# A helical minibinder against a Flavobacterium TonB domain

An exposed leucine, set between a lysine and an arginine along one strand, is the landmark of this site on the TonB C-terminal domain-containing protein from Flavobacterium. The surface runs from that leucine across a sheet to a loop of mixed polar and nonpolar residues, and the binder facing it has 66 residues in three helices. All structures and outcomes here are computed predictions, not laboratory measurements.

Target sequence: MKKFLILILICLAQNVFSQSKKEQKTPDNLRDNLENYKSEEVIIDENQIYNTAGLEILPFFPGGKDAFDRFIKENYKNPENSKIKGKVYLNFIIEKDGSLSDIKVLRDIGFDTGAEAIRVLKMSPKWSPGKQYNKAVRVLFSAPIYVNSSTK

Starting binder: NPPPPPLSPEQLEFFFDLDELDEEDYGLDAVIEAFRRLIREAKSPEEREVYRQYLQALEEYRRERQ

The leucine is target L106, and binder helix 2 lies over it. Helix 1 reaches target K87, Y89 and S142, while helix 3 covers target L140 and the loop around I49. Each step alters the working design, the best binder so far, which at first is the starting sequence.

## The polar rim and the sheet

Step 1 makes the changes N1M and E20W. Binder N1 only grazes target E41 and I43, whereas E20 forms a salt bridge with target K87. The predicted effect is neutral, and the changes are set aside. M1 has no lasting contact and W20 merely brushes K87, which suggests that this salt bridge is dispensable.

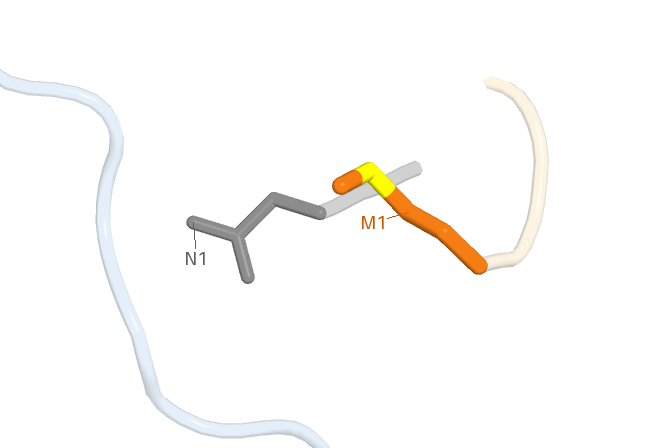
N1M, with the old binder laid onto the new pose, the old side chain gray and the new one orange; target residues, blue in close-ups, are too distant to appear. Only one of the repeated predictions is pictured each time, with dashes for its possible hydrogen bonds; the description keeps to bonds found in a majority of the models.

Step 2 combines L7F, V31K, Y51M and Q53R. Binder L7 rests on target N51 and A53, V31 skims L106 and R107, Y51 sits on L140, and Q53 hydrogen-bonds to N51. The variant underperforms badly in silico and cannot be placed reliably on the target. A lysine near target R107 or the lost ring over L140 could contribute, but the causes cannot be separated.

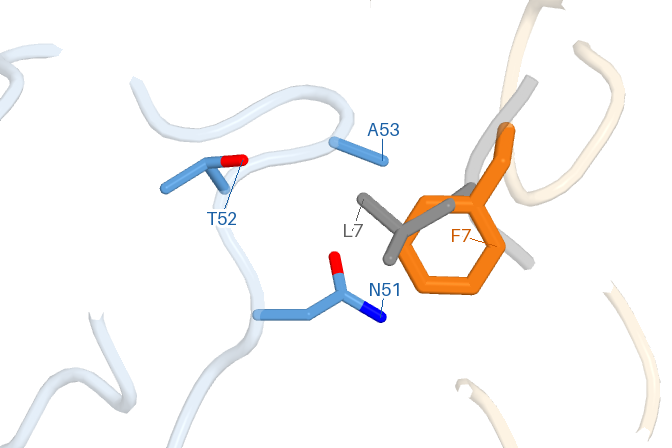
L7F laid onto the earlier pose, beside target N51, T52 and A53.

Step 3 pairs V31W with Y51N, replacing the valine at the fringe of target L106 and R107 and the tyrosine on target L140. The predicted effect is strongly negative. No dependable binding mode emerges. Asparagine would cover a leucine poorly, and tryptophan may be too bulky for its position.

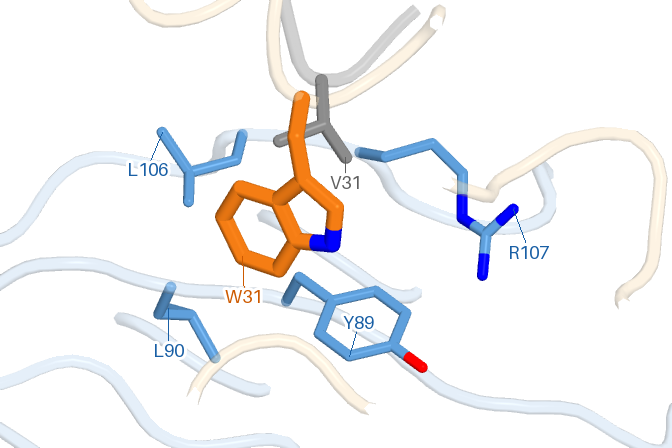
V31W laid onto the earlier pose, with target Y89, L90, L106 and R107.

In step 4 the changes are E10I and E47W. Binder E10 has no regular partner, while E47 lies against target I49, close to the like charge of D102. The pair is expected to hurt a great deal, and the binder's placement becomes uncertain. Removing the acid should ease repulsion, so the trouble may be the size of the tryptophan.

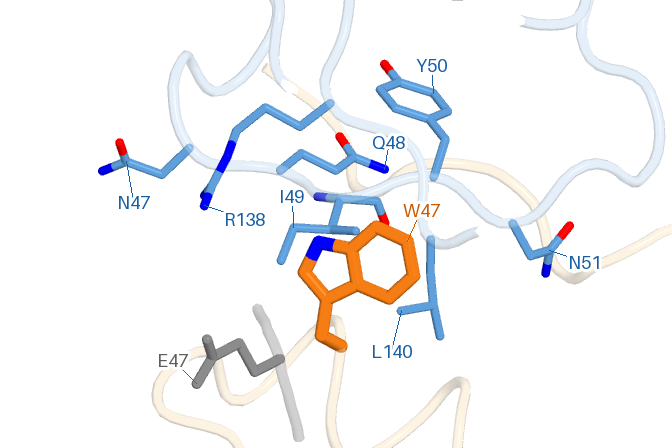
E47W laid onto the earlier pose, near target N47 through N51, R138 and L140.

Step 5 brings Q11A, L38D, E46T and Q53Y. Binder Q11 touches target A53, L38 leans on K104, E46 lines N47, Q48 and I49 near D45, and Q53 hydrogen-bonds to N51. This set underperforms by a wide margin in silico, with no trustworthy arrangement of the complex. Trading the leucine's nonpolar surface for a short, charged side chain is one plausible cost among several.

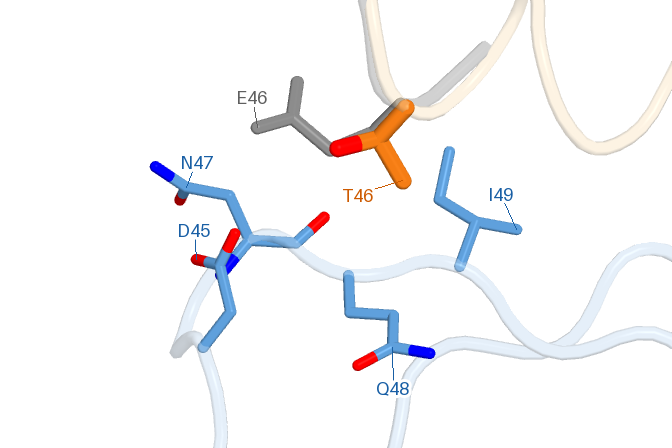
E46T laid onto the earlier pose, alongside target D45, N47, Q48 and I49.

## The strands around target S142 and L106

Step 6 introduces P2L, Q11Y, F16W and V50I. Binder P2 is free of the target, Q11 meets target A53, F16 lies across Y89, L106 and S142, and V50 touches I49, N51 and L140. Predicted performance is about level, so the working design stays.

Y11 now hydrogen-bonds to target T52 and W16 to S142, while I50 also reaches target Y50. Binder F15, however, loses its hold on target T52, F141 and S142, so gains and losses may cancel.

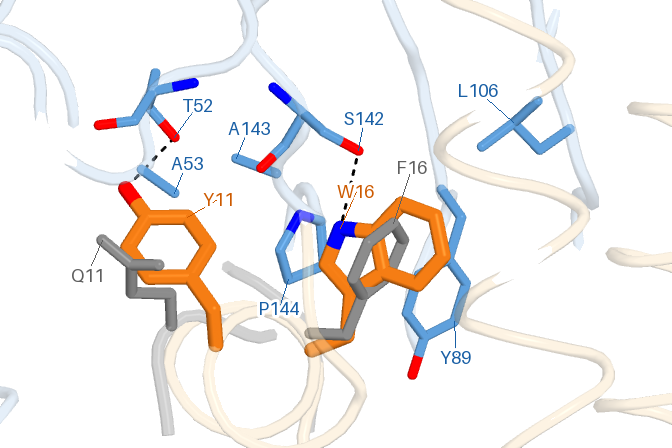
F16W and Q11Y, with target T52, A53, Y89, L106 and S142 through P144.

Step 7 makes E10D, F35Y, L38Y and E47V. Binder E10 is outside the interface, F35 covers target N91 and L106, L38 touches K104, and E47 sits on I49 near D102. The predicted effect is positive, and all four changes enter the working design.

The binder shifts. Y35 stays on target L106 and hydrogen-bonds to N91, while Y38 spreads over K104, V105 and L106 and bonds to the V105 backbone. V47 keeps the I49 contact without placing an acid near D102. Tyrosine probably suits this sheet because its ring covers nonpolar surface while its hydroxyl finds a polar partner, though no single change can take the credit.

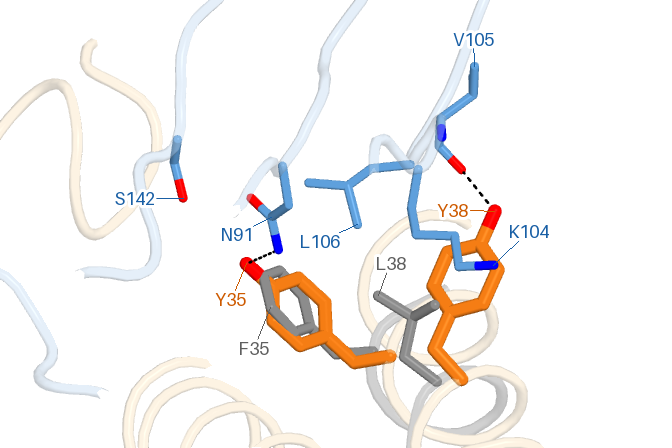
L38Y and F35Y, with target N91, K104, V105, L106 and S142.

Step 8 tries V31S and Y38R. Binder V31 is at the margin of target L106 and R107, and Y38 holds K104 through L106 with its ring and its bond to the backbone. These changes are expected to hurt severely. No reliable complex is predicted, perhaps because arginine gives up the ring and brings positive charge beside target K104.

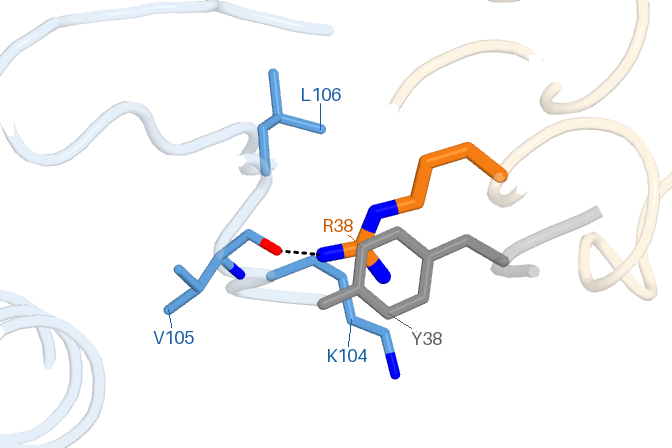
Y38R beside target K104, V105 and L106.

Step 9 combines P9L, A34F, Y35Q and E46T. Binder P9 has no stable contact, A34 and Y35 both touch target L106, Y35 also bonds to N91, and E46 meets N47 and I49 near D45. In silico, the variant greatly underperforms, and its position is unresolved. Enlarging one neighbor of L106 while stripping the ring from another may spoil the fit, although the threonine could also matter.

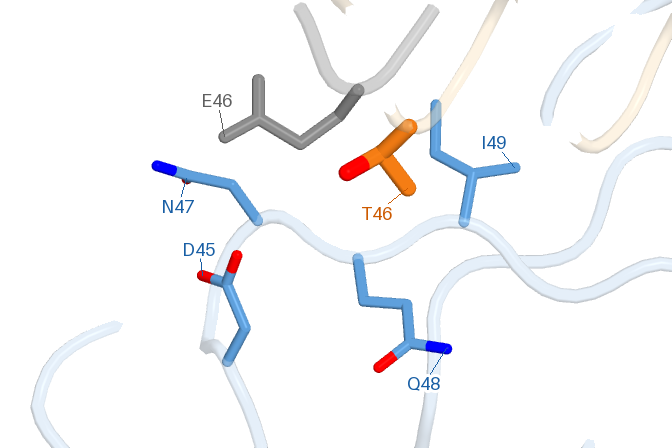
E46T with target D45, N47, Q48 and I49.

## The loop around target I49 and its neighboring strands

Step 10 consists of Y38F and E46D. The binder's tyrosine spans target K104 through L106 and bonds to the V105 backbone, and its glutamate touches N47 and I49 near D45. The predicted effect is negative. F38 retains K104 and L106 but cannot make the hydrogen bond, while D46 retains N47 and I49. Elsewhere, some contacts form, but binder Y54 loses its bond to the target L140 backbone. The lost backbone bonds are a reasonable suspect.

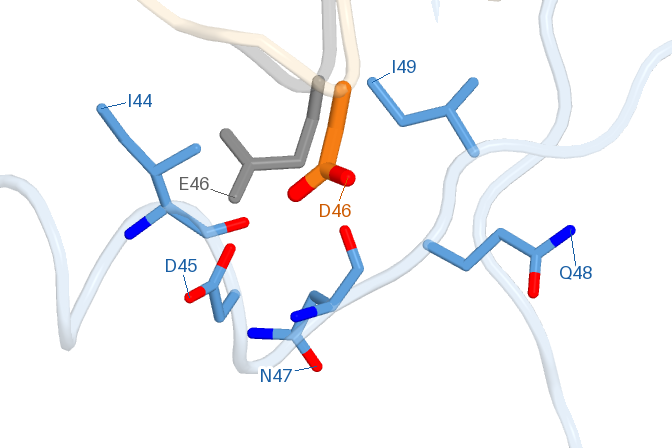
E46D with target I44, D45, N47, Q48 and I49.

Step 11 makes L7F, F15Q, E46W and Y51L. In the working design, L7 has no steady partner, F15 just brushes target Y89, E46 lies on N47 and I49, and Y51 covers N91 and L140. The combination is expected to hurt substantially.

The binder moves and makes new contacts: F7 with target N51 and A53, Q15 with T52, F141 and S142, and W46 with D45 and Q48. But W46 leaves target I49, and L51 keeps only L140. Those losses may outweigh the gains, though the contacts do not readily explain so large a drop.

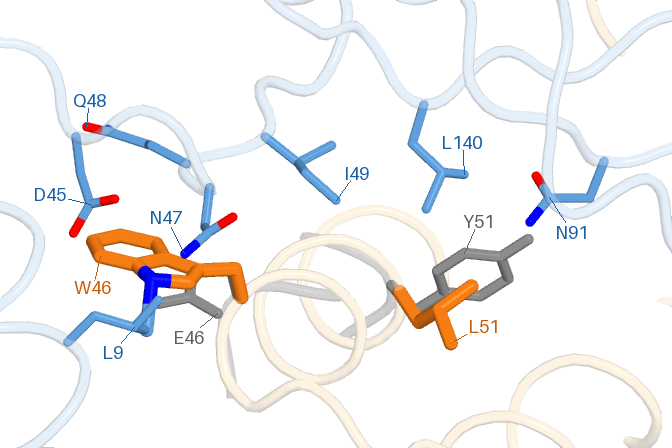
E46W and Y51L, with the old binder laid onto the new pose, near target D45, N47 through I49, N91 and L140.

Step 12 couples Y26K with E46D. Binder Y26 is in a loop with no persistent target contact, and E46 adjoins target N47 and I49 near D45. The pair is expected neither to help nor to hurt, and is not kept. D46 touches the same two residues while staying clear of D45. Its tolerance here points to Y38F as the likelier cost in step 10.

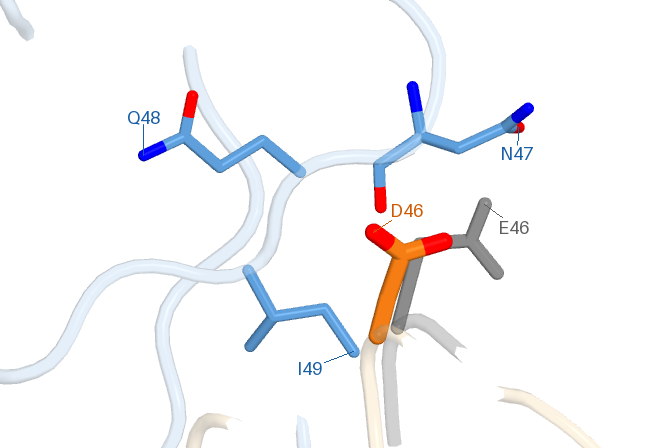
E46D next to target N47, Q48 and I49.

Step 13 makes D22G and K43R, at two binder positions that do not engage the target. The predicted effect is negligible, and the working design stands. Neither new residue finds a partner, which fits the result, although binder F14 picks up target F141.

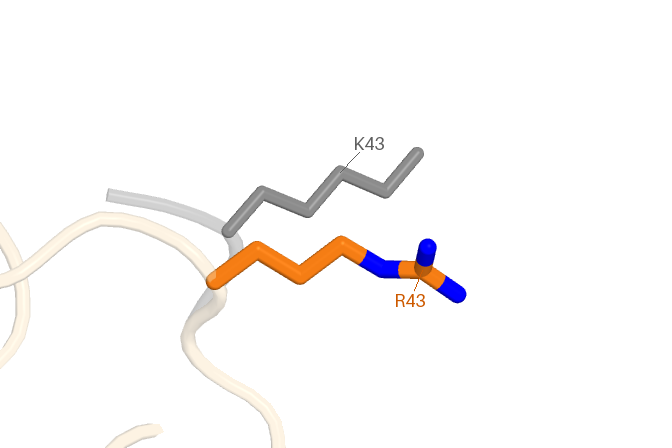
K43R, with no target residue near enough to be drawn.

## The two flanks, target R107 and D45

Step 14 pairs V31F with Y38I. Binder V31 scarcely reaches target L106 and R107, while Y38 lies along K104 through L106 and bonds to the V105 backbone. The variant roughly ties in silico and is not adopted.

In a shifted pose, I38 touches only target K104, but F31 covers Y89, L106 and R107. Other contacts rearrange too. A ring at binder position 31 may compensate for the one removed at 38.

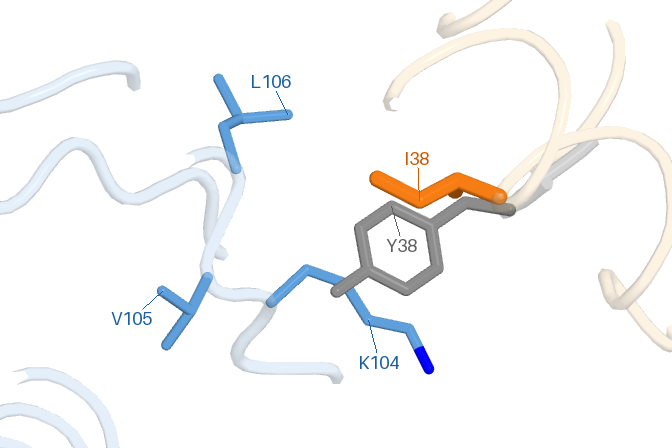
Y38I beside target K104, V105 and L106.

Step 15 introduces E13L, E20H, E46K and V47I. Binder E13 has no fixed partner, E20 pairs with target K87, E46 touches N47 and I49 near D45, and V47 rests on I49. Together they are expected to hurt.

The binder shifts, H20 hardly reaches target K87, K46 keeps N47 and I49, and I47 adds I93. Reversing the charge at binder position 46 yields no salt bridge with target D45. Since losing the K87 bridge is tolerated in step 1, the contacts offer no clear cause.

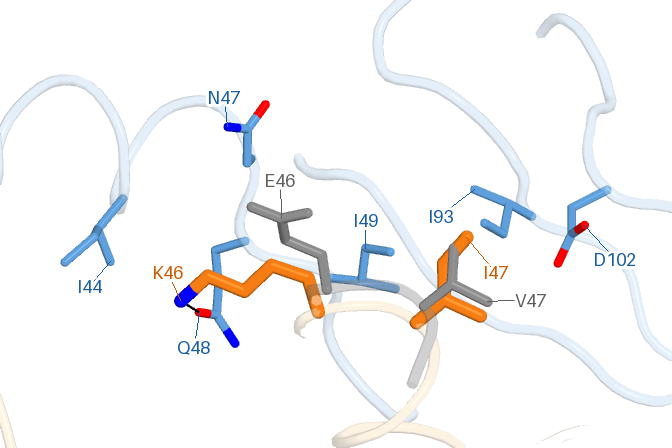
E46K and V47I, with target I44, N47, Q48, I49, I93 and D102.

Step 16 makes F16M and E46D. Binder F16 has no sustained contact in the working design, and E46 lies against target N47 and I49 near D45. This variant outperforms in silico and becomes the working design.

M16 also has no steady contact, while D46 adds target Q48 and remains near D45. The binder repositions so that its S8 hydrogen-bonds to target T52 and its Q11 to S142. It gives up the salt bridges from E20 to target K87 and E24 to R107, along with the bond from Y35 to N91. As E46D brings no gain in its other pairings, the benefit may come from F16M, or the two together, favoring this new seating.

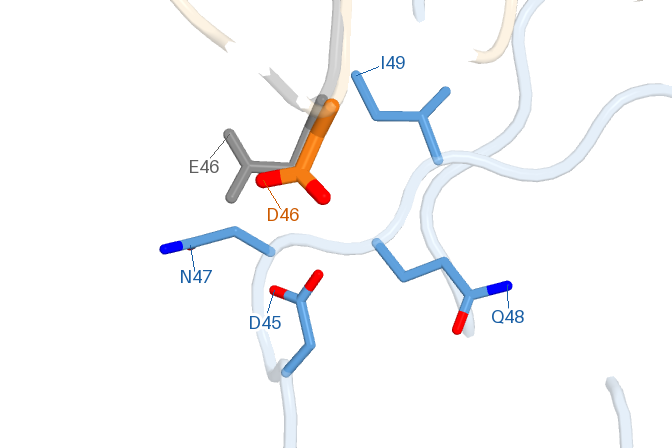
E46D among target D45, N47, Q48 and I49.

Step 17 combines S8V, D17E, V47R and V50N. Binder S8 bonds to target T52 and touches L58, and D17 has a salt bridge to K87 and a hydrogen bond to Y89. V47 and V50 share target I49, with V50 also meeting Y50, N51 and L140. The predicted effect is sharply negative, leaving no credible placement. Charged and polar side chains on the I49 and L140 patch are a likely cost, and valine cannot replace the serine's hydroxyl.

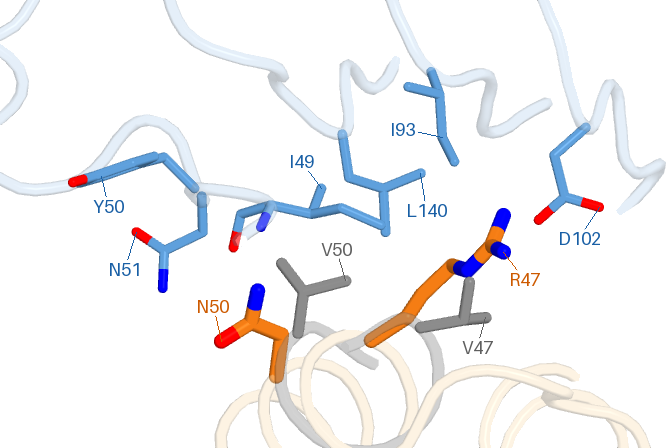
V50N and V47R laid onto the earlier pose, with target I49, Y50, N51, I93, D102 and L140.

## The whole interface

The best design is the one from step 16, which far outperforms the start in silico and has a confidently predicted interface. It carries E10D, F16M, F35Y, L38Y, E46D and E47V.

Final binder: NPPPPPLSPDQLEFFMDLDELDEEDYGLDAVIEAYRRYIREAKSPDVREVYRQYLQALEEYRRERQ

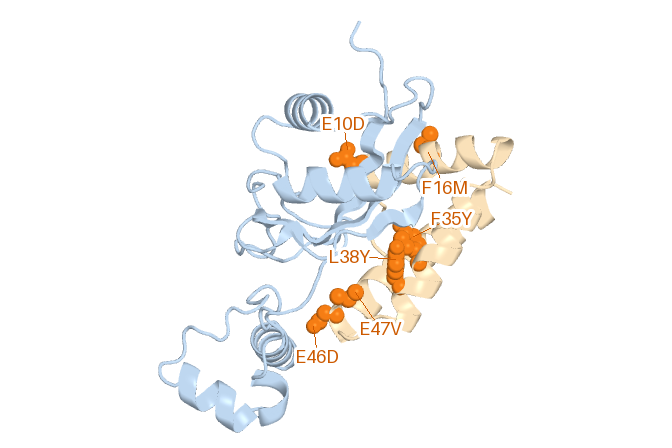
The final complex, with the target pale blue, the binder pale orange and side chains that differ from the start as orange spheres.

The predictions favor covering two nonpolar patches. Around target L106, the binder uses F14, small residues at 31 and 34, and tyrosines at 35 and 38, the latter bonding to the V105 backbone. Isoleucine at 38 is tolerated alongside phenylalanine at 31. Over target I49 and L140, the favored arrangement has compact nonpolar residues at binder positions 47 and 50 and tyrosines at 51 and 54.

Polar contacts frame these patches: binder S8 with target T52, Q11 with S142, D17 with K87 and Y89, and Q53 with N51. The salt bridges from binder E20 and E24 appear expendable.

Because the changes come in groups, the warnings are inferences. The predictions favor avoiding charge at binder position 38, tryptophan or arginine at 47, a polar residue at 50, and loss of the rings at 35 and 51.